The target is the DUF7709 domain-containing protein.

Target sequence: MTKVAGLDQLSVINQKVVGEGEVLPQVVLKDGSQVQTGTVATMLHNIELYNVGQRGQIEEELKIAIPTLVKVGLFDLFQVDEWINGTNAGRTFVGLHAKAYLQQKEQENN

Starting nanobody, numbered sequentially along the chain: EVQLVESGGGVVQPGGSLRLSCVASRISHIFDSEAWYRQTPGNQRDWLATIIEDGLIVYADSVKGRFTVSRDNAKNTVYLQMNSLRPEDTALYYCRDFRRGYWGQGTLVTVSS

Predicted structure:
């Protein structure tokens, strides 16, 4: 069982999208990776905040989510370059950092 | 108010090189997330490259290996080095402060024989 990077931080961060007292489970995927649920919903929420001008903590929360978003295959379905070329500022922020993460991961494996 | 100013555009033959510069109108401006885009008439701006936090640089696949972004903090300037230019690189080139949303006015690059 391998914790995806950012797991512990996401367990706290993702509470912002659920009601008080709700528990978002962590799950183990079939490949043995452990991920925090609610991460896509929290990304969508934080993109909205980014788009109305919030920065700082919101930027860090979006970056922390990227390893989990990559693990669950979000960017296999939705190409990061399409996000970067779009008109949505928060989506572009996520796309840029996802591309940086993927490029660094490729360099480490070579 | 901060304005970004691009320069270095011009006319060049295919296979040539150009170096574009982007400076801020205020010396107190801090470059920390700069992107280069280009635009042809009738089309949306296309992303080319971005320096993100910590100096990591990401490139669009279409220009990777031909274009290089760099920053000179002492001169408060961001550069785009363009090599092996092709006629399809003809466009208006823009610098953008991505984090703050500022755009420059653009500098024209024409690649023609």
């Amino acid at each position: 069982m391998t914790k995806v990077a950012g797991l512990d931080q996401l367990s706290v961060i993702n509470q912002k999208v659920v009601g008080e007292g709700e528990v978002l489970p962590q799950v183990v995927l079939k490949d043995g990776s452990q991920v925090q649920t609610g991460t896509v919903a929290t990304m969508l929420h934080n993109i909205e905040l980014y788009n109305v001008g919030q920065r700082g903590q919101i930027e860090e929360e979006l970056k922390i989510a990227i390893p989990t978003l990559v693990k669950v295959g979000l960017f296999d379905l939705f190409q990061v370059d399409e996000w970067i070329n779009g008109t949505n500022a928060g989506r572009t922020f996520v796309g840029l950092h996802a591309k940086a993460y993927l490029q660094q991961k490729e360099q480490e494996n070579n | 108010e901060v304005q970004l100013v691009e320069s270095g555009g011009g006319v060049v033959q295919p296979g040539g090189s150009l170096r574009l510069s982007c400076v801020a109108s205020r010396i107190s401006h801090i470059f920390d997330s700069e992107a280069w885009y280009r635009q042809t008439p009738g089309n949306q701006r296309d992303w080319l490259a971005t320096i993100i936090e910590d100096g990591l640089i990401v490139y669009a696949d279409s220009v990777k290996g031909r274009f290089t972004v760099s920053r000179d903090n002492a001169k408060n300037t961001v550069y785009l080095q363009m090599n092996s230019l092709r006629p399809e690189d003809t466009a208006l080139y823009y610098c953008r402060d991505f984090r703050r949303g500022y755009w420059g006015q653009g500098t024209l690059v024409t690649v023609s024989s």

Every structure and change in binding described here is a computed prediction, not a measurement.

The first trial pairs I57Y in the binder's CDR2 with R99D in CDR3. Per the model, binding moves upward relative to the starting design. Position 57 only grazes target Q103 with either side chain, and D99 gives up the salt bridge that R99 made with target E59. Elsewhere, binder I52 settles against target L96 and binder K64 pairs with target E106. These new contacts may outweigh the loss, but neither mutation can be credited alone. Both enter the working design.

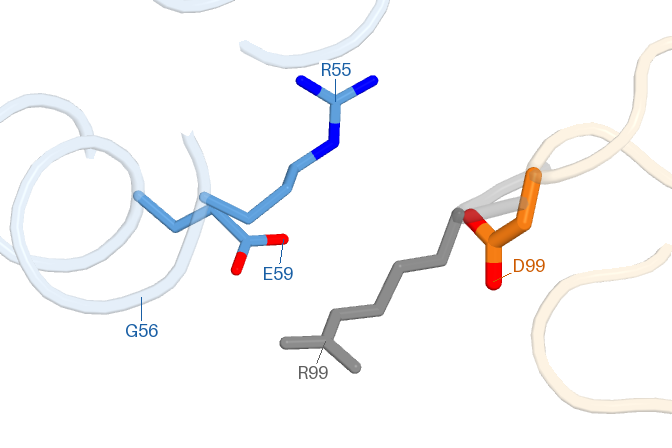
R99D near target R55, G56 and E59, with the old side chain in gray, the new one in orange and target residues in blue. Throughout, dashed lines are the polar contacts of just the one model drawn; the discussion ignores those that don't recur across predictions.

The next trial is V58F in CDR2. My prediction is that it greatly weakens binding. V58 nestles against target K99 and A100, whereas the variant cannot be placed on the target with confidence. A phenyl ring is probably too bulky for a spot so close to the helix, and V58 stays.

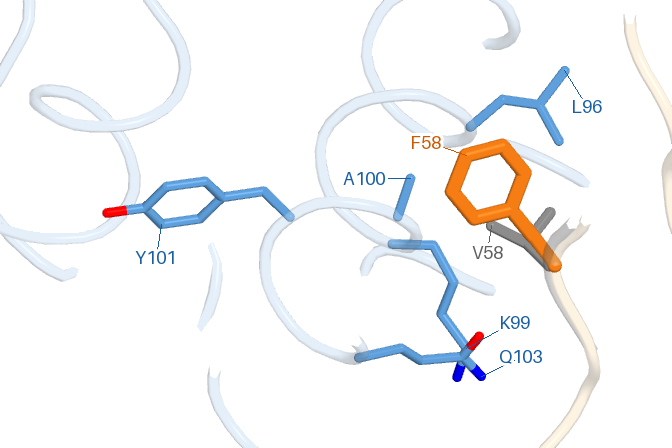
V58F laid onto the earlier design's pose, with target L96, K99, A100, Y101 and Q103.

CDR1 receives S33Y. Predicted affinity for the target after this mutation: improved. The short serine makes no lasting contact, but tyrosine reaches target F93 and H97 and forms a hydrogen bond with H97. Its ring and hydroxyl seem well matched to a patch that offers both aromatic surface and a polar partner. Y33 joins the working design.

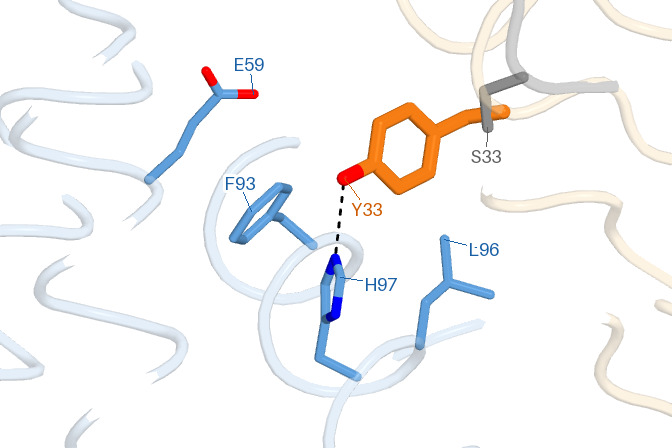
S33Y with target E59, F93, L96 and H97.

Another trial introduces Y57T in CDR2. Judged against the working design, it confers diminished binding in the model. Threonine, like tyrosine, only brushes target Q103, while binder E53 gains a salt bridge to target K63 and leans on target H97. These contacts do not explain the decline. Y57 is kept.

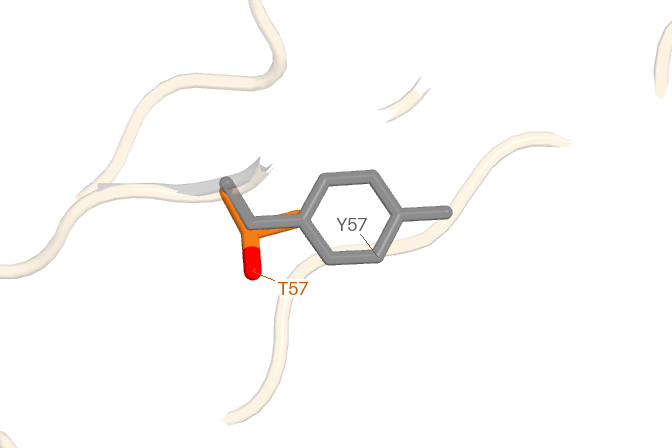
Y57T, with no target residue near enough to draw.

With E53D, also in CDR2, modelled binding moves sharply downward. In the working design E53 has no persistent partner. The shorter aspartate forms a salt bridge with target K63, and binder F98 gains contact with target L96. The contacts leave the drop unexplained, a reminder that a new salt bridge need not make a better design. E53 remains.

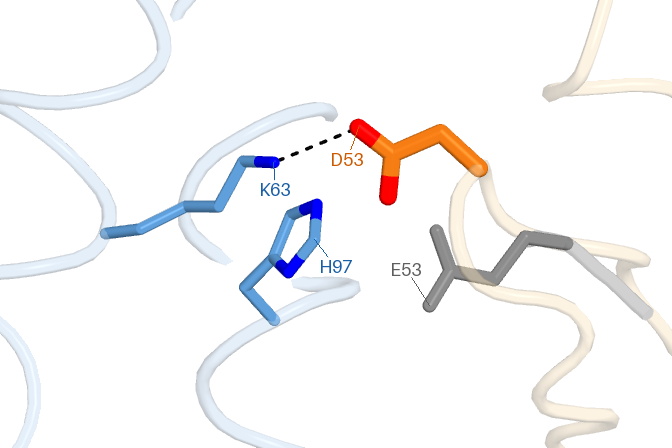
E53D with target K63 and H97.

One trial combines T50F in CDR2 with F98Y in CDR3. I expect the pair to weaken binding. F50 meets target L96 as threonine did, while Y98 keeps target T92 but loses A89. Binder E53 pairs with target K63, but framework residue W47 loses its contact with target L96 and its backbone hydrogen bond to target N85. The added bulk may displace W47, though the trial cannot say which mutation is responsible. Neither is retained.

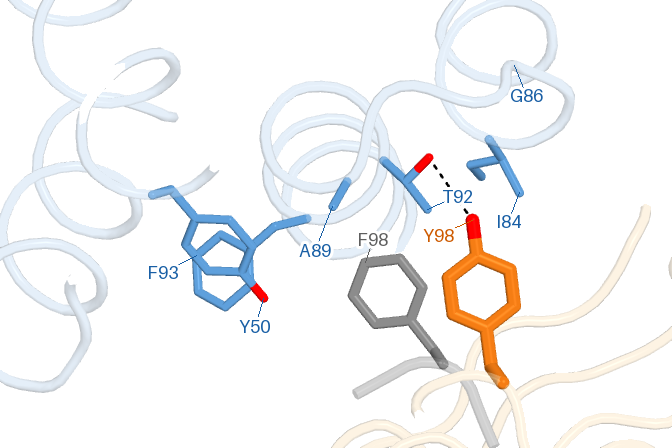
F98Y with target Y50, I84, G86, A89, T92 and F93.

D99S changes CDR3 again. Computed affinity for the target afterward: improved. Neither aspartate nor serine holds on to the target, but binder V58 now reaches target Q103 and binder F98 reaches target F93. The benefit appears indirect: a small, neutral residue may let the loop seat the neighboring F98 more fully. S99 is carried forward.

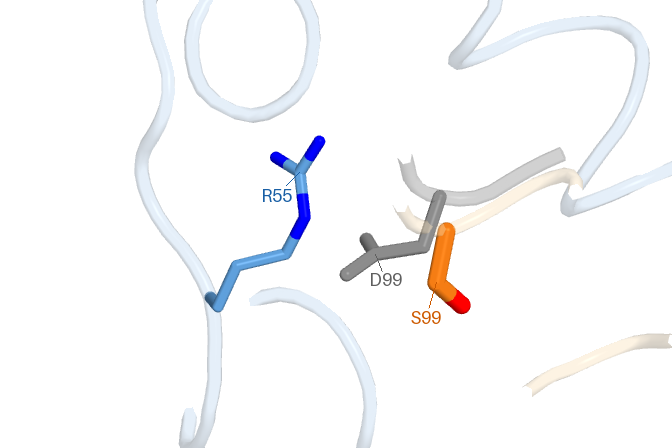
D99S with target R55.

Judged against the updated working design, Y57D is predicted to confer essentially no change in binding. Position 57 now forms a backbone hydrogen bond with target Q103, and aspartate preserves it. A bond made through the backbone can survive a very different side chain, which likely explains the tolerance. Y57 stays.

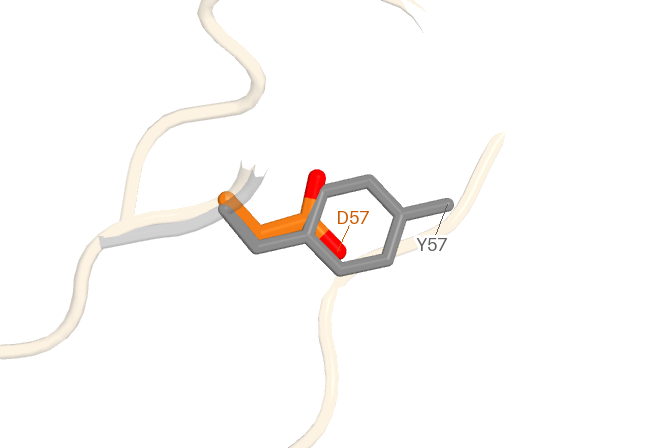
Y57D, with no target residue close enough to show.

After I52Q in CDR2, the model has binding moving steeply downward. I52 rests against target L96, a pairing of hydrophobic side chains, and the glutamine variant yields no reliable bound structure. A polar amide is probably a poor substitute beside leucine, where it would shed water without finding a hydrogen-bond partner. I52 is retained.

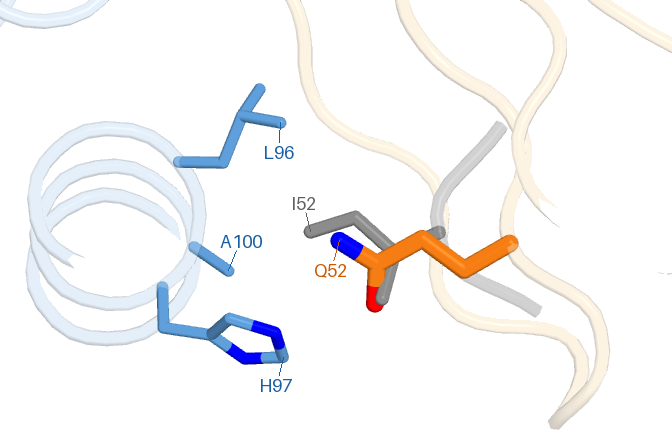
I52Q with target L96, H97 and A100.

The following trial makes L56I in CDR2. My prediction is that it leaves binding about the same. Leucine lies against target A100, and isoleucine touches it only lightly. The looser fit seems to cost little, suggesting that this contact is secondary. The working design keeps L56.

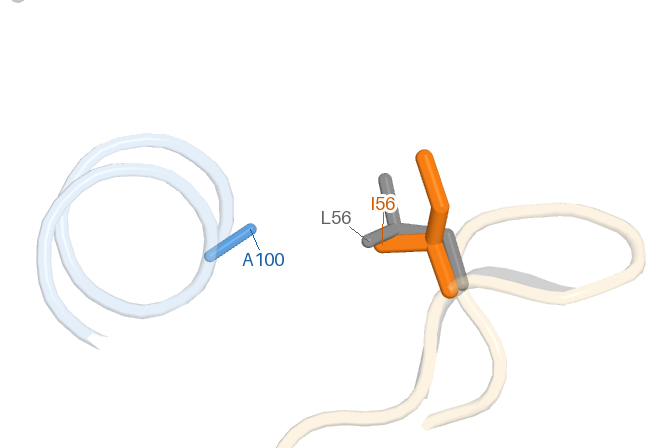
L56I with target A100.

T50Q alters the start of CDR2. Predicted affinity after the mutation: greatly reduced. Glutamine still contacts target L96, and binder E53 gains a salt bridge with target K63, so no lost contact accounts for the result. The longer, more polar side chain may sit less comfortably against leucine than compact threonine does. T50 stays.

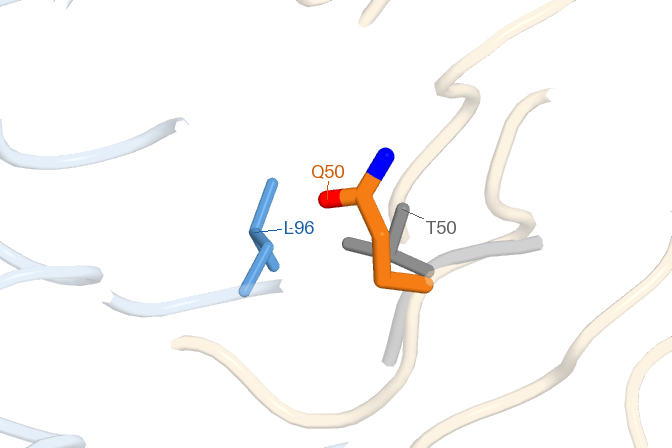
T50Q with target L96.

Y57F in CDR2 and F98L in CDR3 are tried together. Compared with the working design, they confer much diminished binding in the model. F57 loses the backbone hydrogen bond to target Q103. L98 gives up the target patch of A89, T92 and F93 and merely skims L96. Binder V58 also loses target Q103, although binder D61 moves away from the similarly charged target D81. Leucine plausibly covers less surface than the flat ring, but the two mutations' effects cannot be separated. Both are dropped.

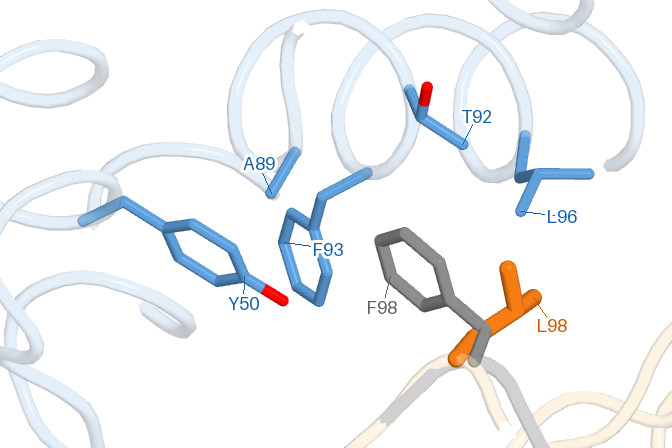
F98L with target Y50, A89, T92, F93 and L96.

Per the model, binding after I52T in CDR2 moves downward. Threonine contacts target H97 instead of L96. Binder Y33 loses its packing and hydrogen bond with H97, and binder L56 leaves target A100. Binder E53 picks up target K63 and F93 but also nears the negative charge of target E59. Together with I52Q, this suggests that a hydrophobic side chain at position 52 helps hold the surrounding contacts in place. I52 remains.

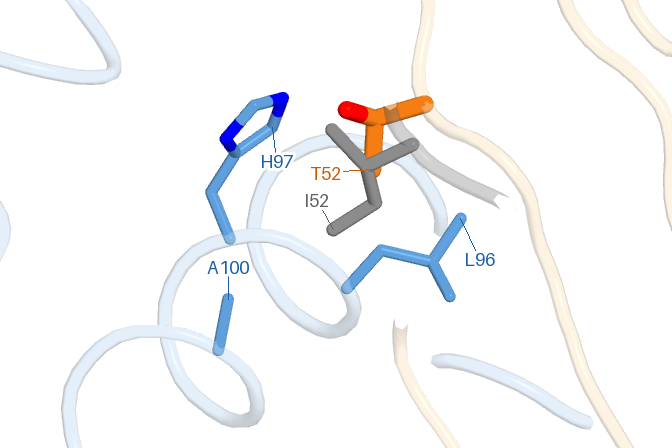
I52T with target L96, H97 and A100.

Y33F removes a hydroxyl from CDR1. I expect it to weaken binding greatly. The ring still lies against target F93 and L96, but both the packing and the hydrogen bond with target H97 disappear. Binder V58 also loses target Q103, and binder F98 loses target F93. Since only the hydroxyl differs, its bond to H97 probably steadies much of the interface. Y33 is kept.

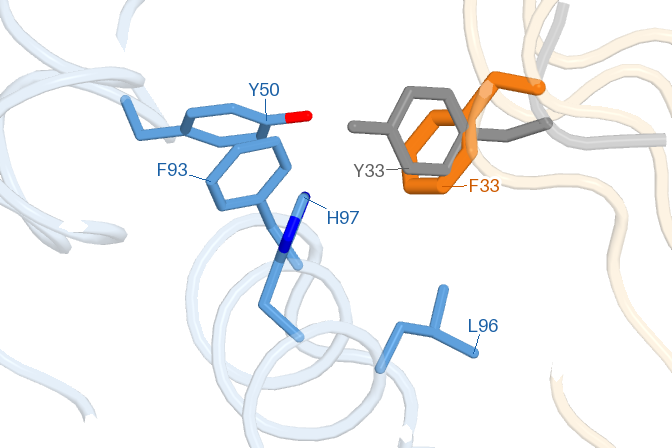
Y33F with target Y50, F93, L96 and H97.

Y57S places a small residue in CDR2. Modelled affinity for the target: essentially unchanged. Serine maintains the backbone hydrogen bond to target Q103, as aspartate did. The ring therefore seems dispensable, although the earlier decline with threonine shows that not every replacement is harmless. Y57 stays in the working design.

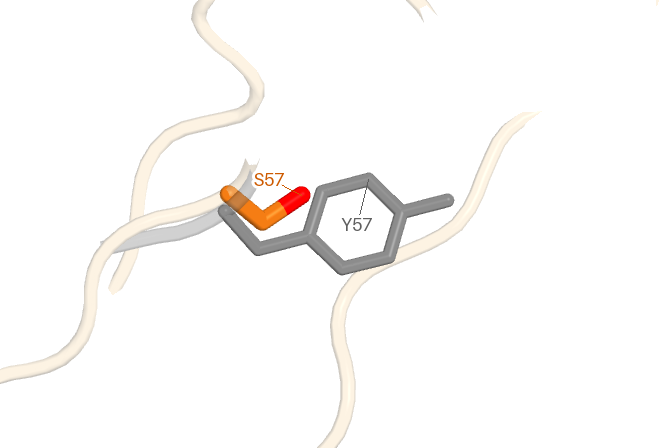
Y57S, with no target residue within drawing range.

Judged against the working design, V58T in CDR2 is predicted to confer far weaker binding. Valine fits against target K99, A100 and Q103, while the threonine variant has no trustworthy placement on the target. The two residues are nearly the same shape, so replacing a methyl with a hydroxyl is the likely problem. Taken with V58F, this implies a site sensitive to both polarity and size. V58 is retained.

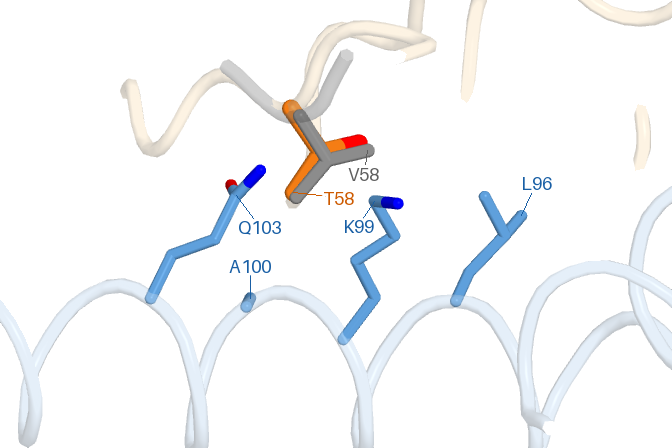
V58T with target L96, K99, A100 and Q103.

After T50A in CDR2, computed binding moves downward. Alanine still touches target L96. Binder W47 gains a hydrogen bond to target D81, and binder E53 engages target K63 and H97. However, binder Y33 loses its hold on H97, hydrogen bond included, and binder L56 loses target A100. Threonine may supply just enough volume to keep these contacts aligned, so T50 stays.

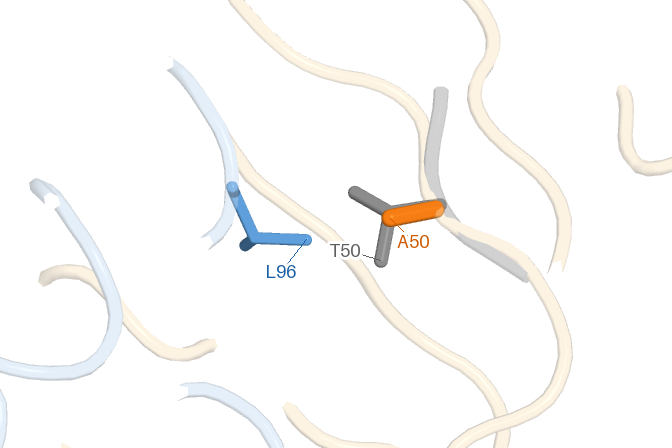
T50A with target L96.

F98Y is tried on its own in CDR3. My prediction is that it weakens binding. Tyrosine keeps target T92 and gains L96 but loses A89 and F93. Binder V58 loses target Q103, while binder D61 moves away from target D81. The added hydroxyl finds no hydrogen-bond partner on the target and may push the ring out of its largely nonpolar seat. F98 remains.

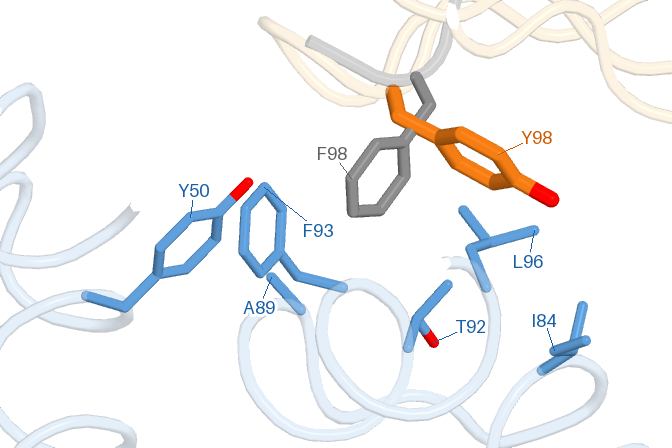
F98Y with target Y50, I84, A89, T92, F93 and L96.

The best design overall carries S33Y, I57Y and R99S, the last reached by way of aspartate. It is predicted to bind far better than the starting nanobody, and its interface is modelled with confidence.

Final sequence: EVQLVESGGGVVQPGGSLRLSCVASRISHIFDYEAWYRQTPGNQRDWLATIIEDGLYVYADSVKGRFTVSRDNAKNTVYLQMNSLRPEDTALYYCRDFSRGYWGQGTLVTVSS

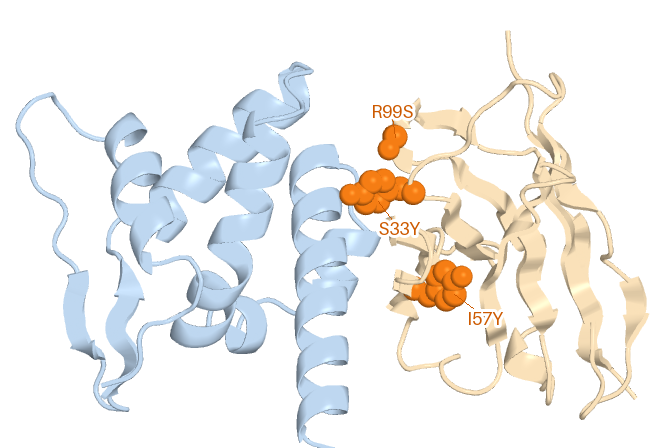
The final complex, with the target in pale blue, the binder in pale orange and side chains that differ from the start as orange spheres.

The predictions favor a binder that covers the target's helical surface around F93, L96 and H97 with well-fitted, mostly hydrophobic side chains. Binder position 33 does best with tyrosine, whose ring meets this patch and whose hydroxyl bonds to H97. Position 98 prefers phenylalanine against target A89, T92 and F93. Target L96 is best met by hydrophobic I52 and compact T50, and target K99, A100 and Q103 by the small, nonpolar V58.

The binder's framework contributes too, though it was never varied. W47 lies against target D81, I84, L96 and K99 and makes a backbone hydrogen bond to N85, while D61 forms a salt bridge with target K99 despite sitting near D81. Binder Y57 and Y59 make backbone hydrogen bonds to target Q103. There is some freedom at binder position 57, which accepts serine or aspartate, and at 56, which accepts isoleucine. At binder position 99, neutral serine is favored over aspartate.

The predictions argue against polar replacements at binder positions 52 and 58, a large ring at 58, glutamine or alanine at 50 and aspartate at 53. They also disfavor removing the hydroxyl at 33 or adding one at 98. A salt bridge to target K63 is not worth pursuing for its own sake, since every variant that gains it is predicted to bind more weakly.